# Interface replacements in a minibinder against a DUF5615 protein

The target is a DUF5615 domain-containing protein from Verrucomicrobiota: MIFLIDMNLPPAWREMLTFDDCSALHWSEVGRGNDSDLSIIEYARNHDCVIVTQDLDFGDILQYTGATKPSVIQIRLENNDPQQCRDAVTSLLRFVNNELAAGALVTISPRKHRVRVLPFPSSTKTNES

The starting binder is: QRARRRRRREYEFGFLPFSEYDRLSDDELRRSAEEHFREAAASGYLSPRTIIRRLKRAAASTTRARIRKYFEFAIRYFERELQ

All structures and binding effects described here are computed predictions, and none has been measured.

## The binder's strand and the surface around target Phe95

Trial 1 applies R2P, H36D, R54S and I67L to the starting binder, the initial reference. Binder Arg54 rests on target Phe95, hydrogen-bonds to its backbone and forms a salt bridge with target Glu99; the others make little or no contact. Predicted binding is weaker. Ser54 still touches Phe95 but loses both polar interactions, a possible cause that cannot be separated from the other replacements.

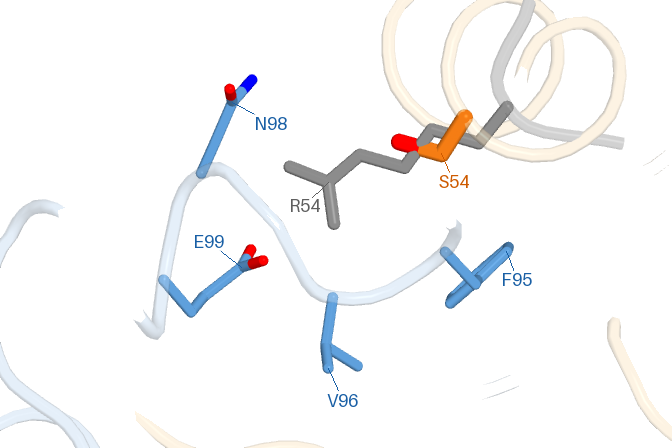
R54S beside target Phe95 and Glu99, with the old side chain gray, the new one orange and target residues blue. Here and below, any dashes link polar atoms that lie close in one sampled model; the description keeps to bonds found in a majority of the models.

Trial 2 combines F15Y, E20D, R54F and F71L. Binder Phe15 lies against target Ser91, Leu92, Phe95 and His113, while Glu20 pairs with target Arg111 and Arg54 with target Glu99; Phe71 has no stable partner. Predicted affinity is far lower. No reliable complex emerges, so contacts cannot explain the loss.

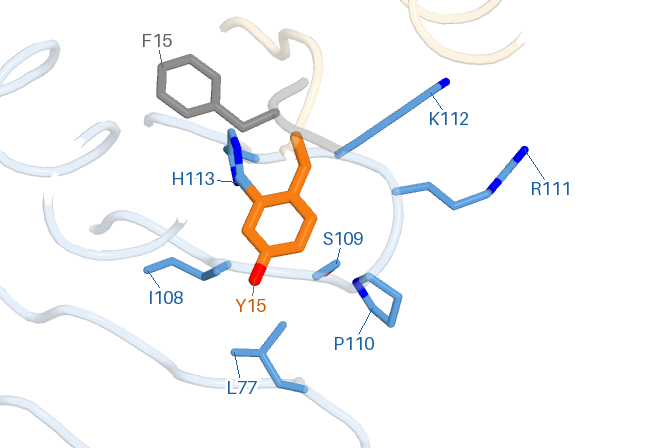
F15Y with target Leu77, Pro110, Arg111 and His113.

Trial 3 introduces R7K, Y11I, E12Q and E39F. On the binder's strand, Tyr11 contacts target Glu99 and Val115, and Glu12 meets target Arg114. Binder Glu39 pairs with target Lys112, whereas Arg7 has no lasting contact. The variant is predicted to bind much more weakly. Ile11 keeps its backbone pairing but loses the hydrogen bond to Glu99, Gln12 only grazes the target, and the Lys112 salt bridge disappears. These losses probably add up.

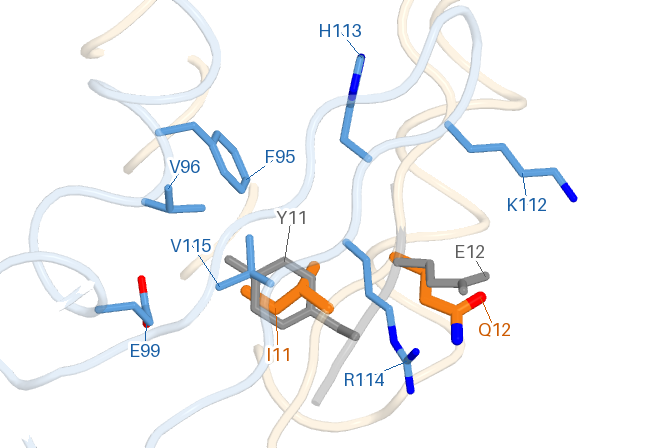
Y11I and E12Q with target Glu99, Arg114 and Val115.

Trial 4 makes one replacement, L55S, where a binder helix leans on target Phe95. It is predicted to be deleterious. Serine scarcely reaches the ring, and binder Phe15 loses contact with target Ser91 and Leu92, suggesting that leucine both covers Phe95 and supports neighbouring packing.

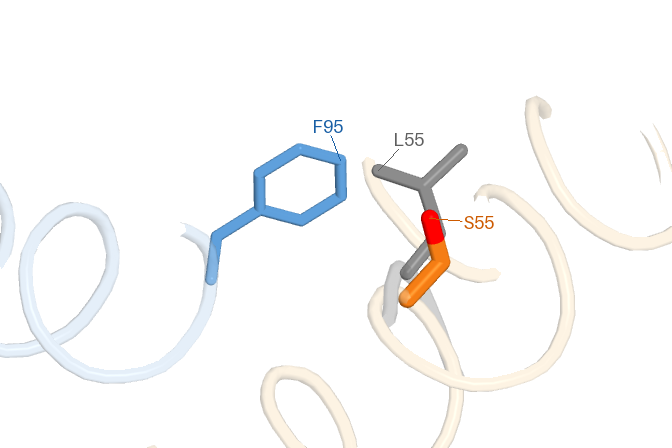
L55S beside target Phe95.

Trial 5 tests F15I, at the binder loop residue touching target Ser91, Leu92, Phe95 and His113. Predicted binding is stronger, and this variant becomes the reference. Ile15 exchanges Phe95 for target Ala88, while binder Arg64 and Phe71 now reach target Asp87 and Ser91, respectively. The smaller, branched side chain may let the binder settle closer to the target helix.

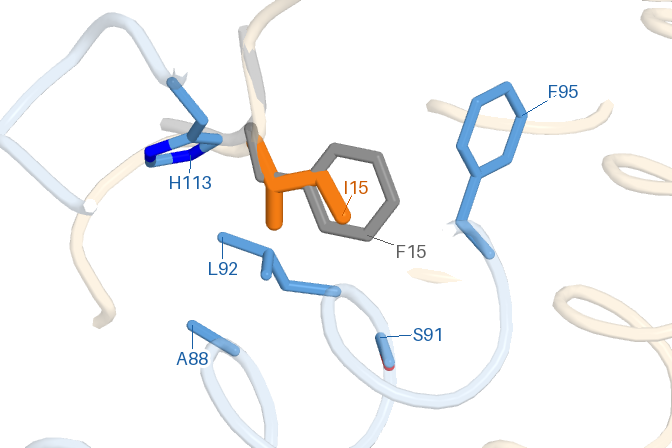
F15I among target Ala88, Ser91, Leu92, Phe95 and His113.

## The flanking loops and target Arg94

Trial 6 comprises R9F, P17Y, H36E and T63R. Binder Arg9 lies along target Val117, and Pro17 against target Pro110 and Arg111; His36 and Thr63 make only glancing contacts. Predicted affinity is lower. Phe9 keeps its backbone bond to Val117 but shifts its packing to target Pro121. Tyr17 gains target Leu77 and Ala88, and Glu36 pairs with target Arg111 and Lys112. Given these gains, the contacts offer no clear explanation.

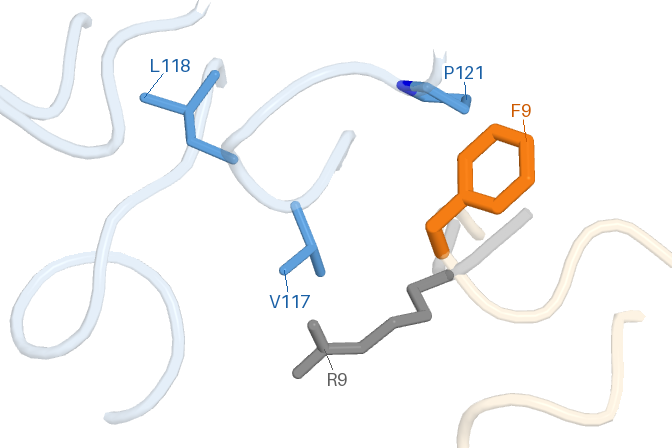
R9F with target Val117, Leu118 and Pro121.

Trial 7 brings together Y11K, I15Y, L16S and Y45H. Both binder tyrosines touch target Glu99, Ile15 sits against target Leu92 and its neighbours, and Leu16 skims the surface. Predicted binding is far weaker, with no dependable placement of the binder. As in trial 2, tyrosine may be too large or polar for position 15, although neither trial isolates it.

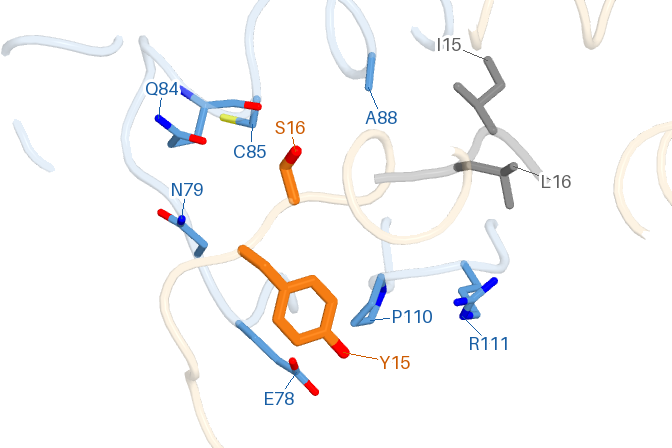
I15Y and L16S, overlaid on the reference pose, with target Ala88, Pro110 and Arg111.

Trial 8 examines S61G, at a helical binder serine that rests on target Arg94. The design is predicted to bind more weakly. Glycine hardly meets Arg94, and binder Pro17 loses target Pro110. Removing the side chain plausibly costs packing and loosens the helix.

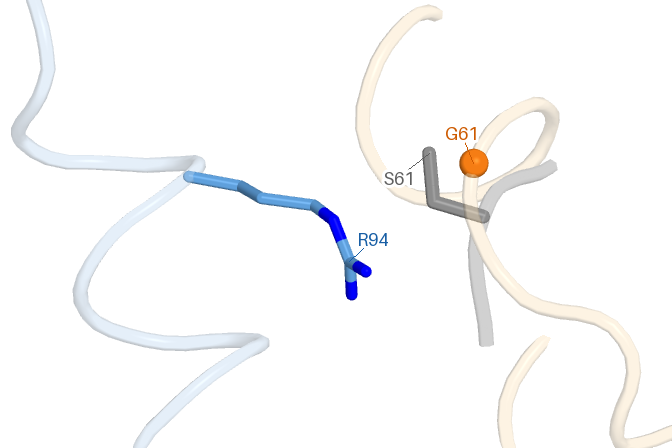
S61G beside target Arg94.

## The strand pairing at target His113 and the adjoining loop

Trial 9 combines E12D, F13V, R38E and S61G. Binder Glu12 lies against target Lys112 and Arg114, Phe13 against target Leu92, Phe95, Val96 and His113, and Ser61 against target Arg94; Arg38 has no regular partner. The set is predicted to be deleterious. Asp12 gains a salt bridge to Arg114, but Val13 no longer reaches Val96. S61G, unfavourable alone, could account for the decline.

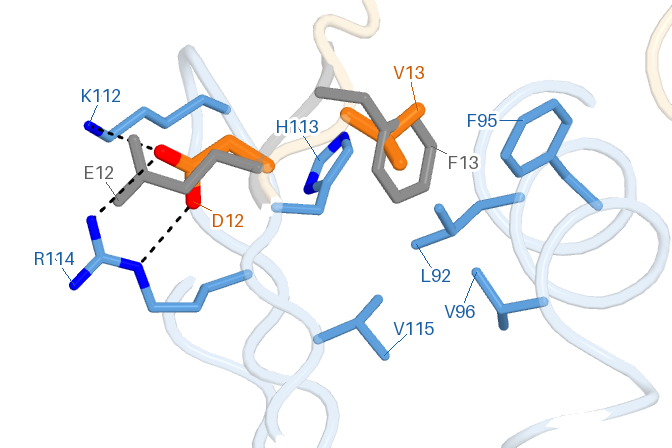
F13V and E12D with target Leu92, Phe95, Lys112 and Arg114.

Trial 10 introduces E12K, F13N, R54D and L55V. Binder Glu12 faces target Lys112 and Arg114, while the other three surround target Phe95. Predicted affinity is much lower, and the binding mode is unresolved. Repulsion may contribute, since Lys12 would face positive charges and Asp54 target Glu99. Asn13 would also put a polar amide on a hydrophobic patch.

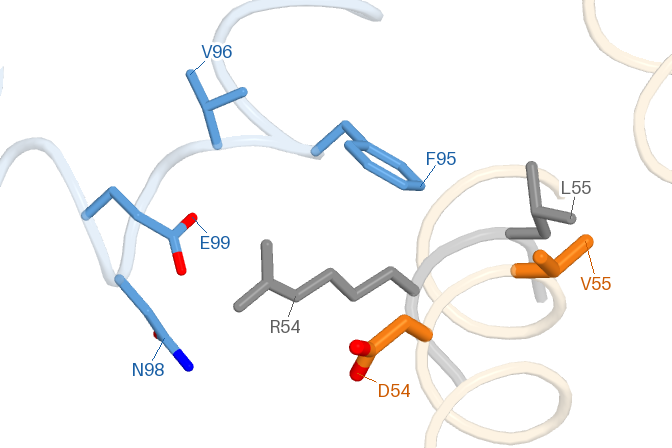
R54D and L55V, overlaid on the reference pose, with target Phe95 and Glu99.

Trial 11 applies E12F, F13V, P17L and S61G. Binder Glu12 touches target Lys112 and Arg114, Phe13 the patch around target Phe95, Pro17 target Pro110 and Arg111, and Ser61 target Arg94. The variant is predicted to bind more tightly, and all four replacements enter the reference.

Leu17 contacts target Leu77, Ala88, Val89, Pro110 and His113, and forms a backbone hydrogen bond with Pro110; proline, by contrast, has no amide hydrogen to donate. Binder Ile15 gains a backbone bond to target Arg111, and Phe12 lies along Lys112 and Arg114. Because F13V and S61G also appear in trial 9, P17L and E12F are the likelier contributors, though neither is tested alone.

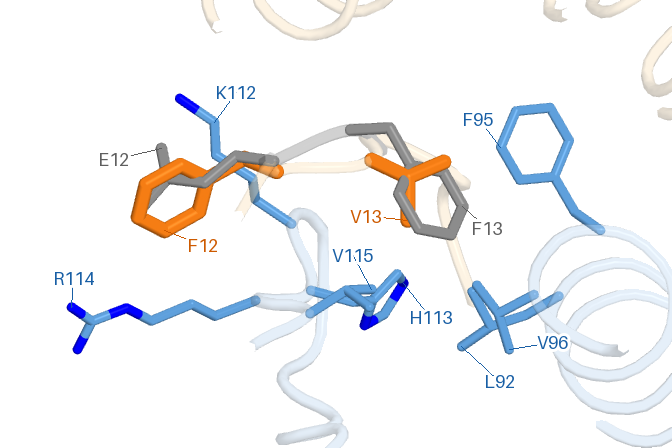
F13V and E12F with target Phe95, Lys112, His113 and Arg114.

Trial 12 tests V13D, F18H, E39D and A58F. Binder Val13 touches target Phe95 and His113, and Phe18 covers target Leu77, Cys85 and Pro110. Glu39 pairs with target Lys112, and Ala58 grazes target Ser91. Predicted binding is much weaker, and no trustworthy pose is found. Burying a charged aspartate beside Phe95 is one plausible cause.

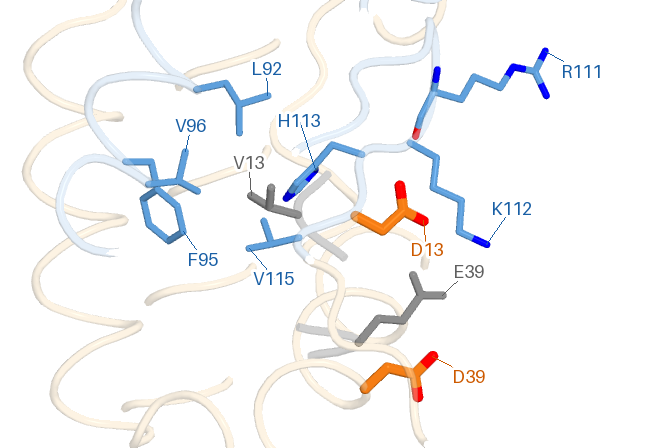
V13D and E39D with target Phe95, Lys112 and His113.

Trial 13 comprises R9H, F12I, G14A and L16F. Binder Arg9 hydrogen-bonds to the target backbone from Val117 to Pro119, Phe12 contacts target Lys112 and Arg114, and Leu16 meets target Arg111, which Gly14 just brushes. The combination is predicted to be about neutral, so the reference stands. Ile12 and Phe16 keep the same partners, while His9 retains only the backbone bond to Val117. New interactions, including binder Glu10 pairing with target Arg116, may offset the losses.

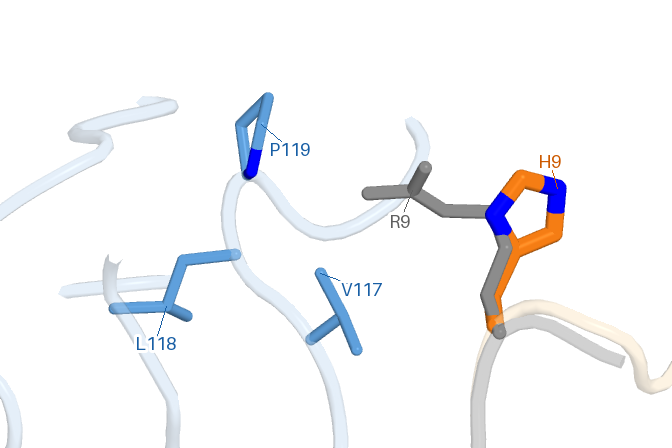
R9H with target Val117, Leu118 and Pro119.

Trial 14 makes F12D, V13F, G14V and L17N. Binder Phe12 lies on target Lys112 and Arg114, Val13 on target Phe95 and His113, and Gly14 near target Arg111; Leu17 occupies the site around target Leu77 and Val89. Predicted affinity is far lower. Although Phe13 packs broadly and Asp12 pairs with Arg114, Asn17 has no stable contact and binder Ile15 loses its backbone hydrogen bonds. The loop appears to disengage, perhaps because asparagine suits the hydrophobic site poorly or valine restricts the backbone at position 14.

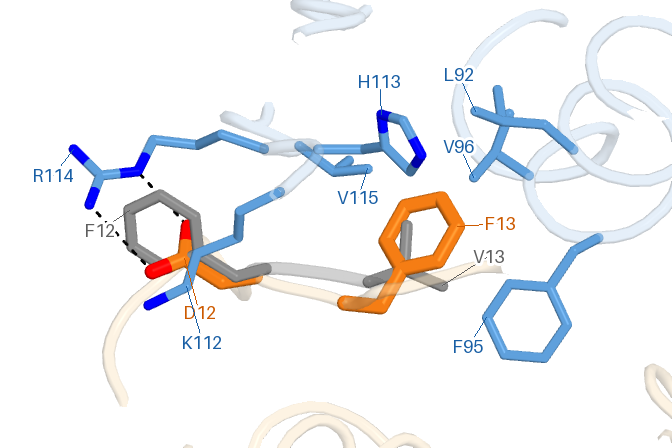
V13F and F12D with target Leu92, Phe95, Val96 and Arg114.

## Target Glu99 and the patch around target Leu77

Trial 15 isolates R54N, at the binder arginine linking target Phe95 and Glu99. Predicted binding is essentially unchanged, and the reference is retained. Asn54 loses the salt bridge but still rests on Phe95 and hydrogen-bonds to its backbone. The salt bridge therefore seems dispensable; the hydrogen bond, absent with serine in trial 1, may matter more.

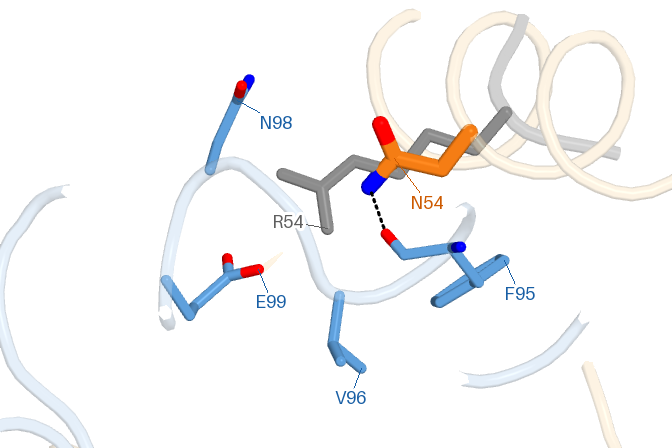
R54N beside target Phe95 and Glu99.

Trial 16 combines Y11K, E39K, T62K and R64I. Binder Tyr11 contacts target Phe95, Glu99 and Val115, Glu39 pairs with target Lys112, and Arg64 meets target Asp87, which Thr62 skims. The variant is predicted to bind far more weakly, and its pose is uncertain. Losing the tyrosine, as in trials 3 and 7, may contribute, as may repulsion between Lys39 and Lys112.

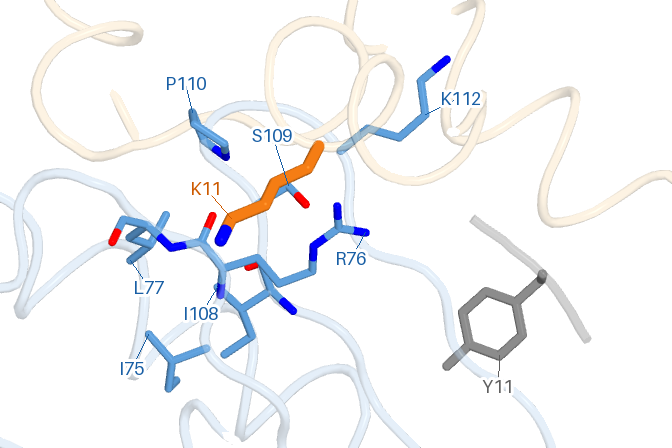
Y11K, overlaid on the reference pose, with target Leu77, Pro110 and Lys112.

Trial 17 tests F18P, at the binder ring covering target Leu77, Cys85 and Pro110. Predicted affinity is lower. Pro18 instead meets target Gln84 and Ala88, binder Leu17 loses Leu77, and Ile15 loses its backbone bond to target Arg111. Proline probably reshapes the loop as well as removing aromatic packing.

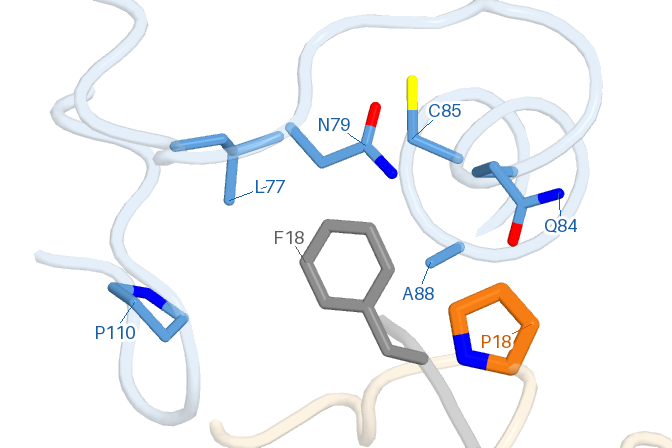
F18P with target Leu77, Gln84, Cys85, Ala88 and Pro110.

## What the target wants from a binder

The design with the strongest predicted binding comes from trial 11 and carries E12F, F13V, F15I, P17L and S61G: QRARRRRRREYFVGILLFSEYDRLSDDELRRSAEEHFREAAASGYLSPRTIIRRLKRAAAGTTRARIRKYFEFAIRYFERELQ

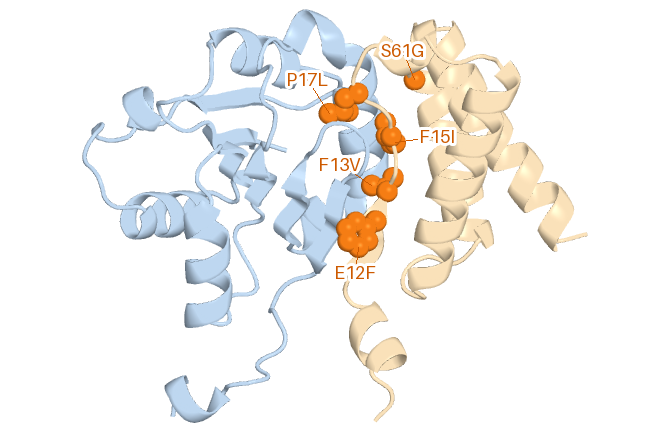
The final complex, with the target pale blue, the binder pale orange and side chains that differ from the start as orange spheres.

The predictions favor a binder strand whose backbone pairs with target His113, Val115 and Val117, followed by a hydrophobic loop. In that loop they favor isoleucine at position 15 against target Leu92, leucine at 17 near target Val89, and phenylalanine at 18 over target Leu77. On the strand, they favor tyrosine at 11 to reach target Glu99 and a nonpolar residue at 13, while position 12 accommodates phenylalanine or isoleucine.

Around target Phe95, the favored binder residues are leucine at 55 and a hydrogen-bond donor, arginine or asparagine, at 54. Glutamate at 39 complements target Lys112, although its contribution is never isolated.

Single replacements argue against proline at 18, serine at 55 and even glycine at 61, which the best design may carry at a cost. Combined replacements suggest, less firmly, avoiding the loss of Tyr11, polar residues at 13, tyrosine at 15, asparagine at 17, and charges that face like charges on the target.